The starting design was a nanobody set against the HTH-type transcriptional regulator PuuR, from the Terrabacteria group. Every structure and outcome described here was predicted by computation, and none came from an assay.

Target: MRVEEYIPLRITELCEKRGYTKYRLSQLTDMSQTALANIINQKSVPTVVTLERICKAFGITLAQFFTEDGGRLNLTEEQNETLEIWDGLETKEREIFLSFIRSLKK

Starting nanobody, numbered sequentially rather than by an antibody scheme: QVQLVETGGGLVQAGGSLRLSCATSGFTSRPLISGWYRQAPGKERELVASIDILGRTKYADSVKGRFTISRDNAKNTISLEMNSLKPDDTAVYYCNIHTSSFFSPSNWGQGTQVTVSS

A model of the two together, with the target as the first chain:
């Protein structure tokens, strides 16, 4: 797949995942709906700077734009909750937590 | 790991019809684009039909009006309905998908043979 084919399809996928309309994306990026439509319909290829602005609107990096969502960077709700709990634990509490989890794994 | 299994090939008379099916699995994100390709002996693999995440389709000129690609997201299948088959349609047919992993290599199945007799 060529990069100029990938970019519009990935933007479309991200809009679906976020529930963003084209209008909402135009507000978040400060781009016209026409400019976004041209990108999505493969009538223009964005510059790297323009693509970075679009990624910022989705709350992702340029690297994440080109990587599959299912990786370590896209955690489940339960995984996110686990990390939030972990971040709030003191060193002693973390030791207890790890000891318990390790006992479950054999 | 991504797996693709093509079925539905066979021997058919010119003017006949076949329906190819591609069962897909082993991916975590919805395909951005899916397609059917074919390769005849001594020729390069060529795109036959594609369908993207918006449902937009593209067809090779040689099959336009005769072939129809479709996708069932609930069953993770991609189908190619082939009508008015010609001997020139004889080839191994492959399906392919692309996910939100731009740098990953393309994944190909083993293909299914379609043979159109005159």
């Amino acid at each position: 797949m060529r990069v100029e084919e990938y970019i519009p399809l990935r933007i479309t996928e991200l809009c679906e995942k976020r529930g963003y309309t084209k209008y909402r994306l135009s507000q978040l990026t400060d781009m016209s709906q026409t400019a976004l439509a041209n990108i999505i319909n493969q009538k223009s290829v964005p510059t790297v700077v323009t693509l970075e602005r679009i990624c910022k609107a989705f709350g992702i990096t340029l690297a994440q734009f080109f990587t599959e969502d299912g990786g370590r960077l896209n955690l489940t709700e339960e995984q996110n909750e686990t990390l939030e709990i972990w971040d709030g634990l003191e060193t002693k509490e973390r030791e207890i937590f790890l000891s318990f989890i390790r006992s479950l794994k054999k | 790991q991504v797996q693709l299994v093509e079925t539905g090939g066979g021997l058919v008379q010119a003017g006949g019809s076949l329906r190819l099916s591609c069962a897909t699995s082993g991916f975590t994100s919805r395909p951005l684009i899916s397609g059917w390709y074919r390769q005849a002996p001594g020729k390069e693999r060529e795109l036959v039909a594609s369908i993207d995440i918006l449902g937009r389709t593209k067809y090779a000129d040689s099959v336009k009006g005769r072939f129809t690609i479709s996708r069932d997201n609930a069953k993770n299948t991609i189908s190619l309905e082939m009508n008015s088959l010609k001997p020139d349609d004889t080839a191994v047919y492959y399906c392919n998908i692309h996910t939100s992993s731009f740098f990953s290599p393309s994944n190909w199945g083993q293909g299914t043979q379609v043979t159109v007799s005159s």

CDR1 and CDR2 lay along a target helix, with binder Leu32 against its Tyr6, Leu9, Arg10 and Glu13, and binder Ile53 and Leu54 around its Thr12. In CDR3, Ser100 and Phe102 paired backbone to backbone with target Glu68 and Phe66. Each candidate was made from the best design so far, called the reference, and compared with it. All mutations were in the binder.

## Candidate 1

Under Thr28Ser, Leu32Glu and Ser101Thr, predicted binding was severely impaired, and no reliable pose emerged. Glutamate would have put a negative charge in leucine's nonpolar seat beside target Glu13, a plausible cause that was not isolated.

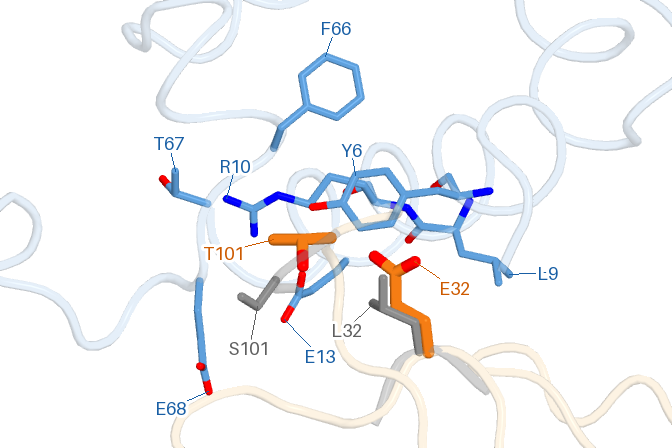
Leu32Glu and Ser101Thr laid onto the reference pose, with old side chains gray, new ones orange and target residues, including Tyr6, Glu13 and Glu68, blue. Here and below, any dashes link polar atoms that lie close in one sampled model; the text goes by what most predictions agree on, which may be fewer bonds.

## Candidate 2

With Ser100Tyr present, the modelled hold on the target loosened. Serine had fitted against target Arg10 while hydrogen-bonding to Tyr6, Glu13 and Glu68. The mutant's placement was uncertain, but the ring was probably too large for that space.

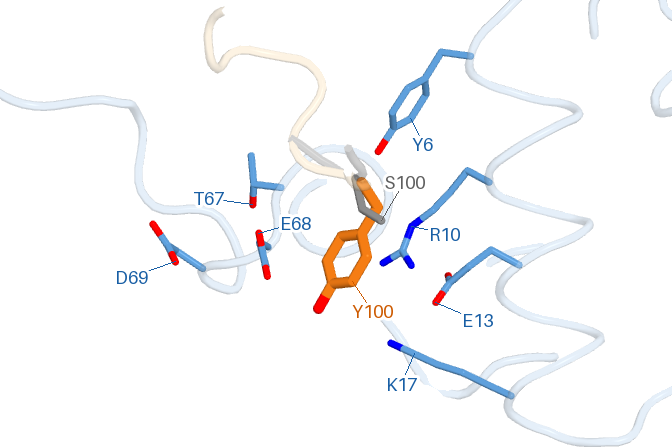
Ser100Tyr among target Tyr6, Arg10, Glu13 and Glu68.

## Candidate 3

The Leu32Thr, Asp52Glu and Ser101Ala variant was modelled as a far weaker binder, without a settled pose. Threonine may have been too short and polar to replace leucine's packing, while glutamate lengthened a side chain already touching target Leu9.

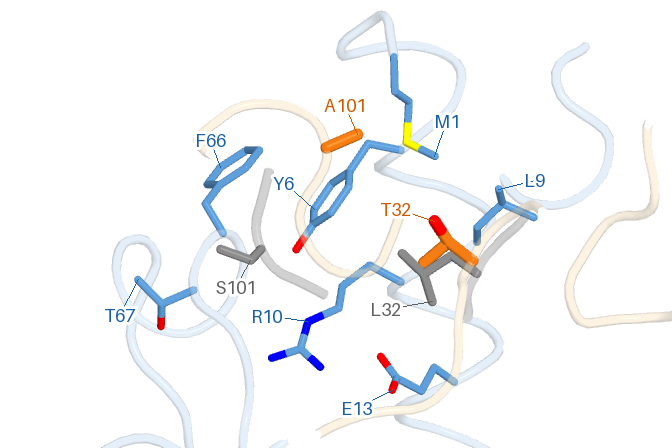
Leu32Thr and Ser101Ala on the reference pose, near target Tyr6, Leu9 and Phe66.

## Candidate 4

Against the reference, Phe102Tyr computed as about equivalent and was not kept. The ring still lay against target Arg2, Val3, Tyr6 and Phe66. A new hydrogen bond to the Val3 backbone perhaps only repaid the cost of removing water from the hydroxyl.

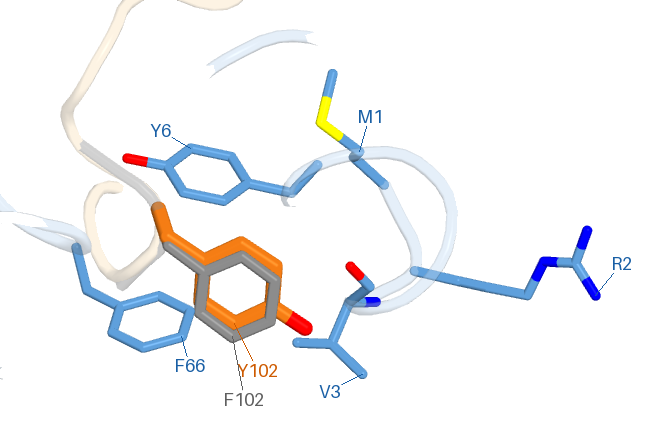
Phe102Tyr beside target Arg2, Val3, Tyr6 and Phe66.

## Candidate 5

The Leu32Tyr, His98Trp and Phe103Val mutant looked like a long step backward in the prediction, and could not be placed reliably. Larger rings may have crowded the target helix and Met1, while valine offered less surface to target Phe66.

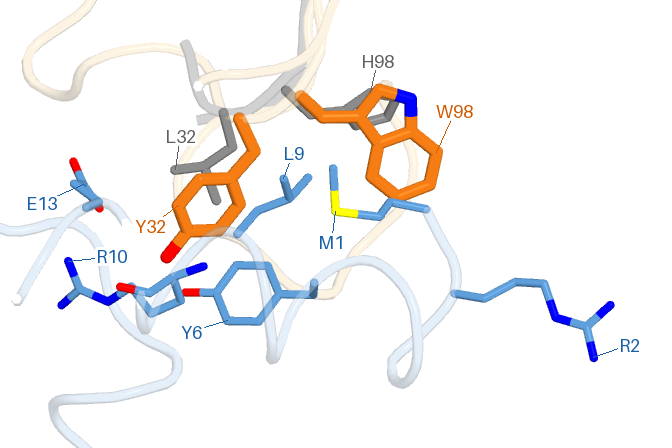
Leu32Tyr and His98Trp on the reference pose, near target Met1, Tyr6 and Leu9.

## Candidate 6

Under Thr28Gly and Leu54Asn, predicted binding was preserved, and the reference stood. Glycine gave up the hydrogen bond to target Glu68. Asparagine added one to target Thr12, and binder Lys58 gained a salt bridge with target Glu5, so the changes may have cancelled.

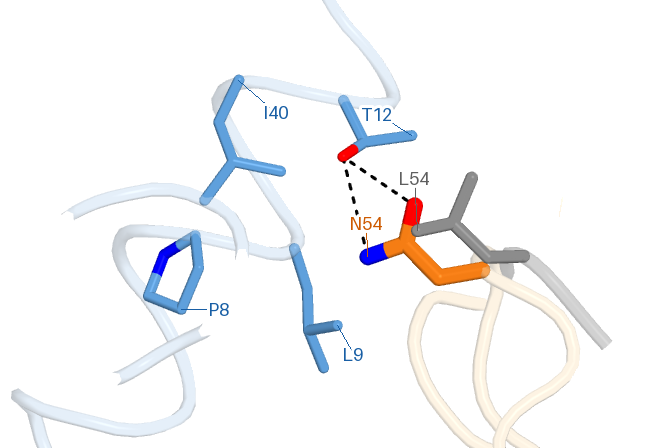
Leu54Asn beside target Pro8, Leu9, Thr12 and Ile40.

## Candidate 7

With Ser100Pro present, the predicted hold tightened, and this became the reference. Proline lost serine's hydrogen bonds to target Tyr6 and Glu13, but nestled against Arg10, Glu13 and Glu68 and kept the backbone pairing with Glu68. Its ring may have steadied CDR3 in a suitable shape. Elsewhere, binder Ser29 gained a hydrogen bond to target Lys17, and binder Phe102 left target Arg2.

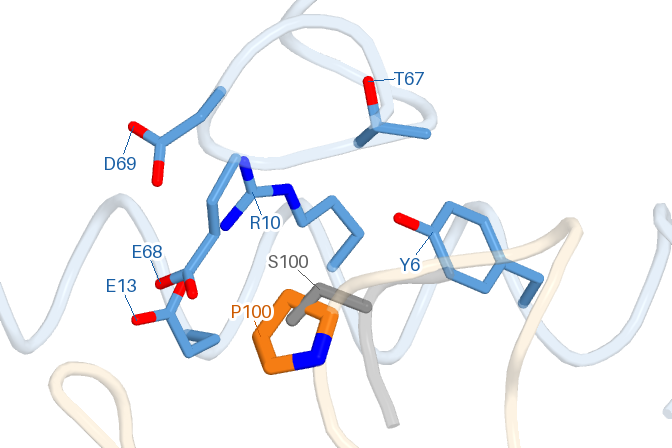
Ser100Pro among target Tyr6, Arg10, Glu13 and Glu68.

## Candidate 8

The Asp52Leu and Pro100His variant, modelled with the target, seemed far weaker and had no dependable pose. Histidine probably crowded proline's niche by target Arg10 and Glu13, although the new leucine near target Leu9 could have shared the blame.

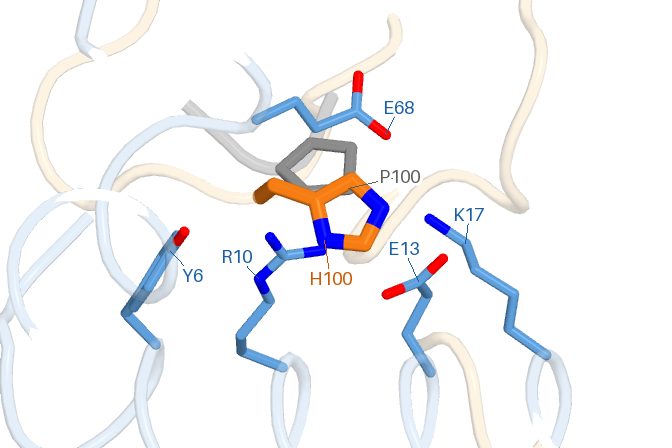
Pro100His on the reference pose, near target Arg10, Glu13 and Glu68.

## Candidate 9

Ile53His with Arg56Ser computed as level with the reference and was not adopted. Histidine hydrogen-bonded to target Thr12 and Glu16 and to the backbone of Leu9 and Glu13. Losses may have offset this: serine dropped arginine's glancing contacts, and binder Ser29, Ile33 and Leu54 parted from target Lys17, Met1 and Thr12, respectively.

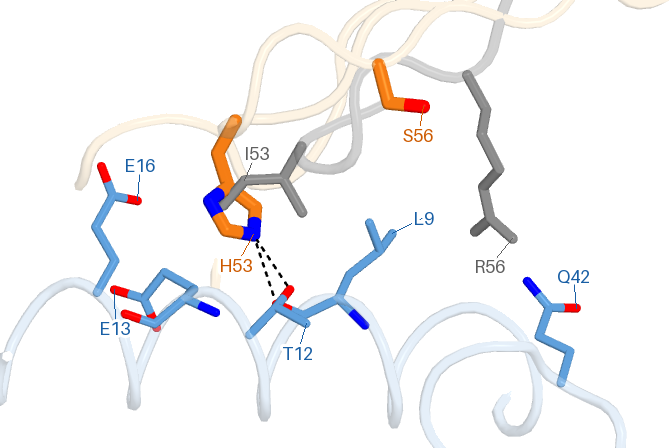
Ile53His and Arg56Ser with target Leu9, Thr12, Glu13, Glu16 and Gln42.

## Candidate 10

The Leu32Phe, Pro100Ile and Phe102Trp mutant looked like a major setback in the modelling, with its position unresolved. All three sites surrounded target Tyr6, so enlarging them together may have overfilled the interface.

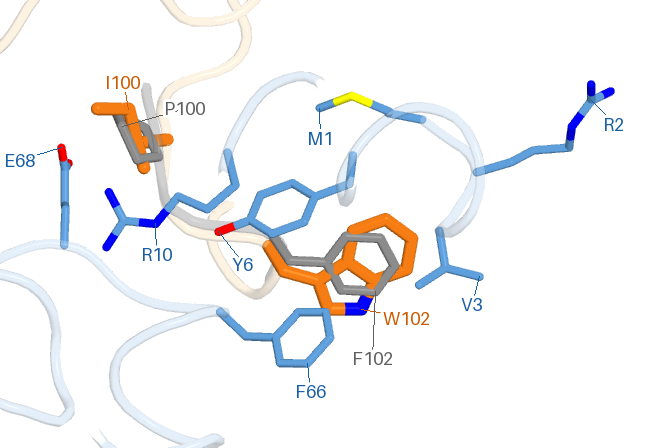
Phe102Trp and Pro100Ile near target Val3, Tyr6, Arg10 and Phe66.

## Candidate 11

Under Ile53Met, His98Thr and Thr99Ser, predicted binding was badly impaired. Isoleucine had rested on target Leu9, Thr12 and Glu13, and histidine on Met1, whereas binder Thr99 had no steady partner. Lost packing was a reasonable guess, with no trustworthy pose to confirm it.

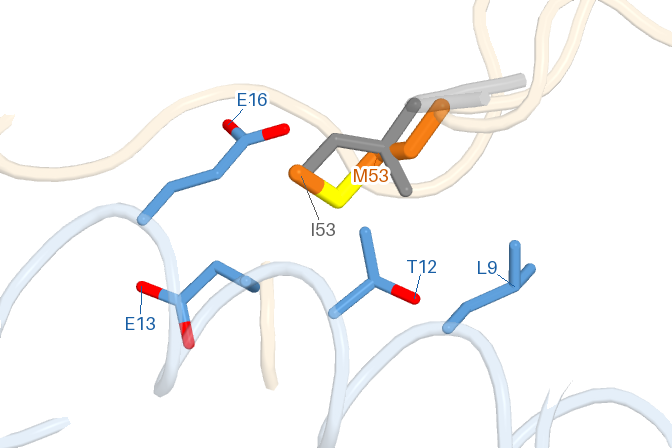
Ile53Met beside target Leu9, Thr12, Glu13 and Glu16.

## Candidate 12

With Gly26Gln and Ile53Trp present, the computed hold loosened. Binder position 26 made no lasting contact either way. Tryptophan left target Leu9 and Thr12 for Glu16 and Lys17, hydrogen-bonding to Glu16, while binder Ile33 and Asp52 lost target Met1 and Leu9. The large ring seemed to have shifted the fit.

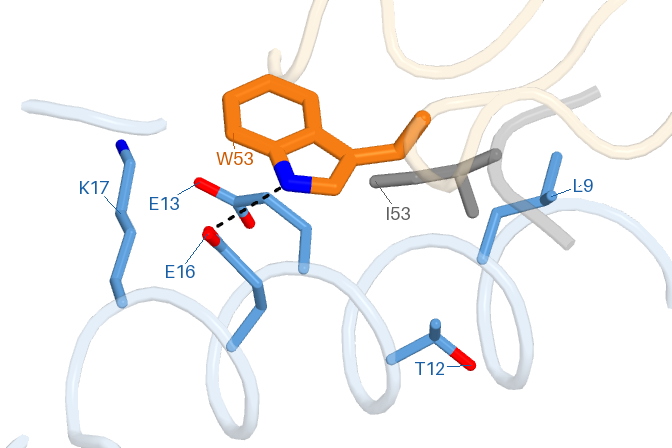
Ile53Trp with target Leu9, Thr12, Glu13, Glu16 and Lys17.

## Candidate 13

The Ile33Leu, Pro100Ser and Ser101Asn variant was modelled as much the same binder, leaving the reference unchanged. Leucine kept target Met1 but lost Leu9, serine recovered its hydrogen bonds to target Tyr6 and Glu13, and asparagine leaned on target Thr67. The other two mutations may have compensated for removing proline.

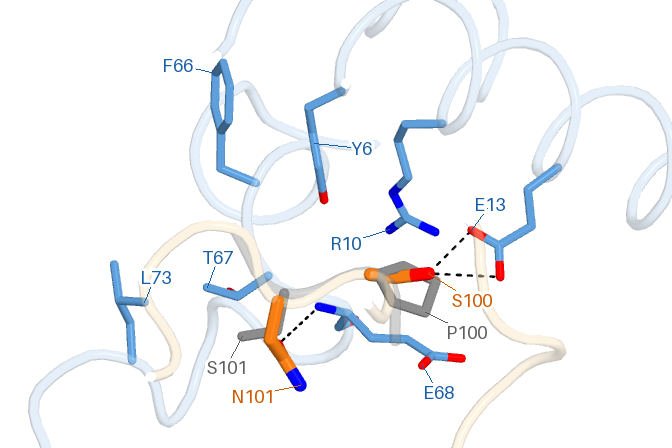
Pro100Ser and Ser101Asn near target Tyr6, Glu13, Thr67 and Glu68.

## Candidate 14

Leu54Arg, Pro100Ser and Pro105Gly together computed as equivalent to the reference and were set aside. Arginine lay on target Thr12 as leucine had, serine hydrogen-bonded to target Glu13, and glycine found no stable partner. The contacts did not clearly explain why losing binder Pro100 was tolerated.

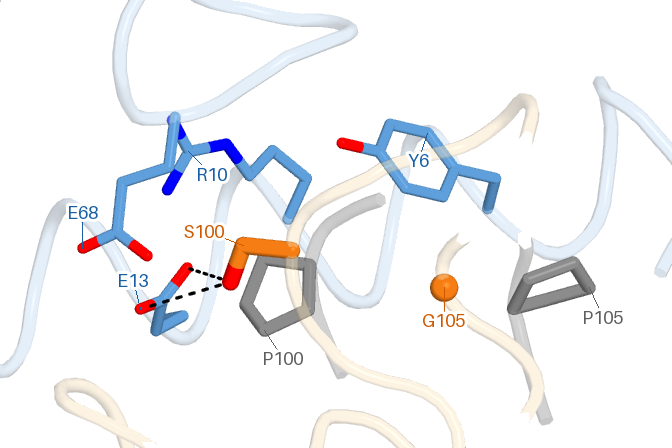
Pro100Ser and Pro105Gly with target Tyr6, Arg10, Glu13 and Glu68.

## Candidate 15

On its own, Ile53Met looked like a step backward in the prediction. Methionine touched only target Glu13, where isoleucine had also covered Leu9 and Thr12. A compact, branched side chain apparently suited this helix surface better than a flexible one.

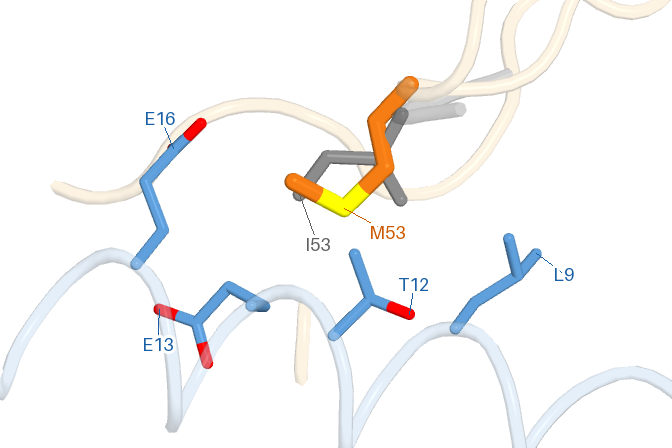
Ile53Met against target Leu9, Thr12, Glu13 and Glu16.

## Candidate 16

Under Leu54Met and Phe102Tyr, predicted binding improved, and both entered the reference. Methionine reached beyond target Thr12 to the nonpolar patch of Pro8, Leu9 and Ile40, and binder Lys58 formed a salt bridge with target Glu5. Tyrosine kept phenylalanine's contacts and had earlier been neutral alone. That hinted at methionine, although it was never tested separately.

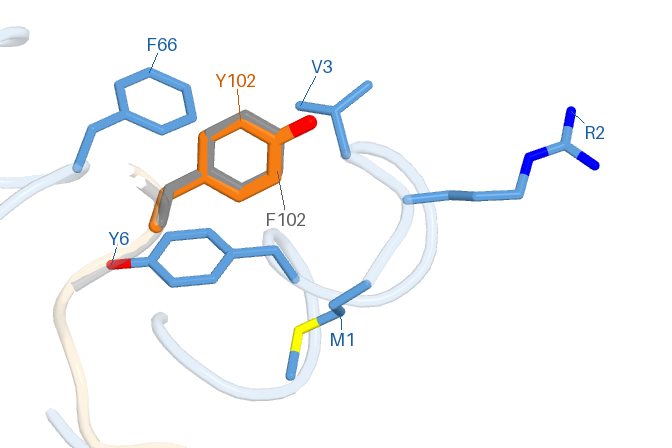
Phe102Tyr beside target Val3, Tyr6 and Phe66.

## Candidate 17

With Leu32Tyr, Arg56Asn and Tyr102Phe present, the predicted hold loosened sharply, leaving no convincing pose. Arginine had been peripheral and phenylalanine had served before, so suspicion fell on tyrosine crowding the site between target Tyr6, Leu9 and Glu13.

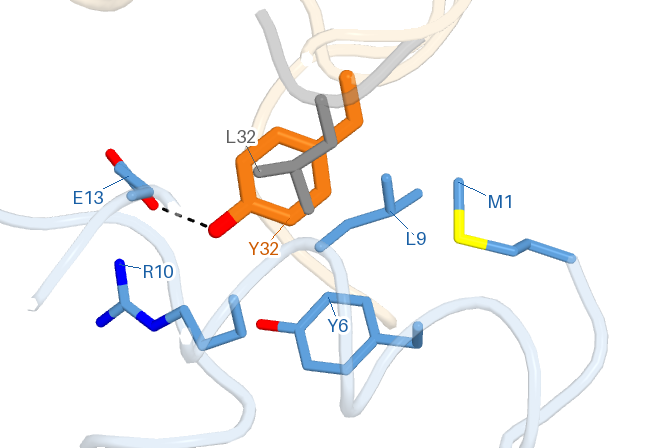
Leu32Tyr on the reference pose, near target Tyr6, Leu9 and Glu13.

## Candidate 18

The Arg56Asn variant seemed no different as a binder in the model, and was not kept. Arginine had only brushed target Leu9 and Gln42, and asparagine made no persistent contact. This strengthened the case against Leu32Tyr in the previous candidate.

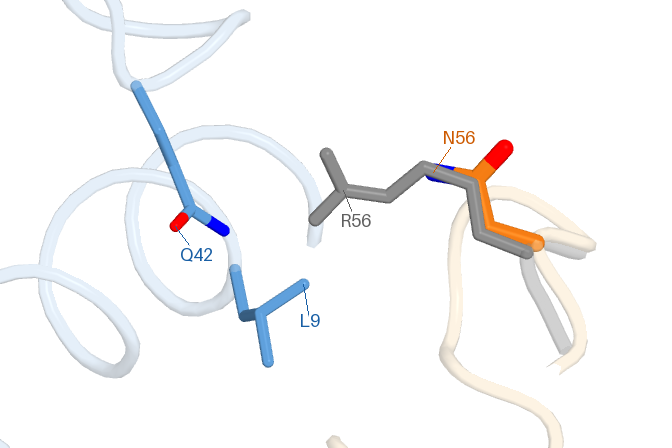
Arg56Asn with target Leu9 and Gln42.

## Candidate 19

Ile33Leu, Asp52Asn and Ser101Asn together computed as better than the reference and replaced it. Binder Leu33 kept target Met1 but lost Leu9, binder Asn52 stayed against target Leu9, and binder Asn101 traded a hydrogen bond with target Thr67 for one with the Glu68 backbone. Binder Leu32 regained target Arg10 and binder Tyr102 bonded to the target Val3 backbone, while binder Thr28 and Phe103 released target Glu68 and Phe66. Removing a charge beside nonpolar target Leu9 may have helped, but no mutation was isolated.

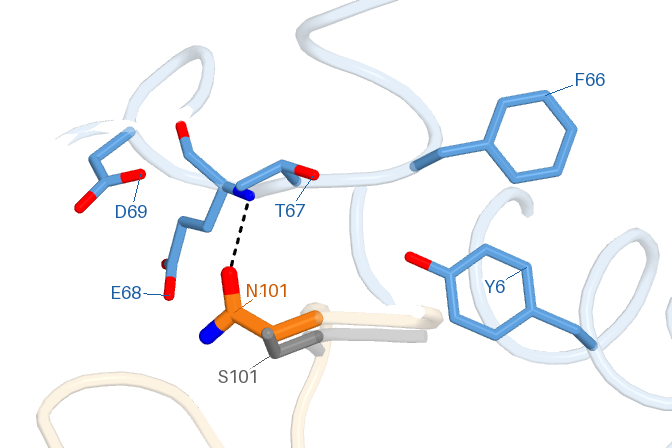
Ser101Asn beside target Phe66, Thr67 and Glu68.

## What the target favored

Candidate 19 was the best design, predicted to bind far better than the start, with moderate confidence in its interface. It carried Ile33Leu, Asp52Asn, Leu54Met, Ser100Pro, Ser101Asn and Phe102Tyr.

Final design: QVQLVETGGGLVQAGGSLRLSCATSGFTSRPLLSGWYRQAPGKERELVASINIMGRTKYADSVKGRFTISRDNAKNTISLEMNSLKPDDTAVYYCNIHTPNYFSPSNWGQGTQVTVSS

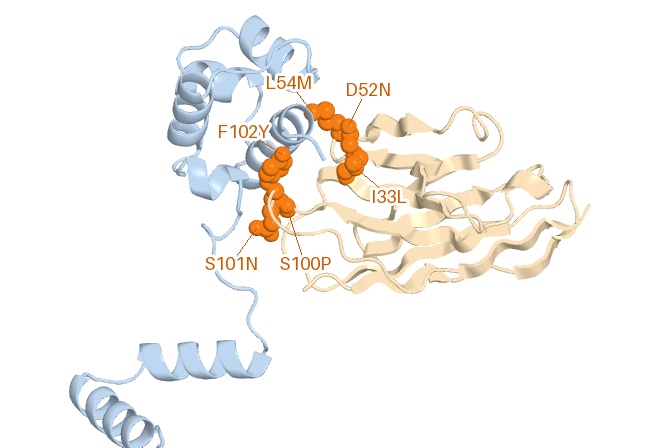
The final complex, with the target pale blue, the binder pale orange and the side chains that differ from the start as orange spheres.

Along the target helix, the predictions favored closely fitted nonpolar side chains: binder Leu32 between target Tyr6 and Glu13, binder Ile53 over target Leu9 and Thr12, and binder Met54 reaching target Pro8 and Ile40. Around these, the best design put neutral Asn52 on target Leu9, and its Leu33 and His98 on target Met1. At the polar edge, binder Ser29 hydrogen-bonded to target Lys17 and Glu68, and binder Arg30 made a salt bridge with target Glu16.

In CDR3, the predictions favored backbone pairing with target Phe66 and Glu68, supported by a small residue at 100, preferably proline, and tyrosine or phenylalanine at 102. They argued against bulk at binder position 100, methionine or tryptophan at 53, and replacing Leu32, although that was only tried alongside other mutations. Extra hydrogen bonds alone did not reliably improve predicted binding, so preserving the close packing looked the safer priority.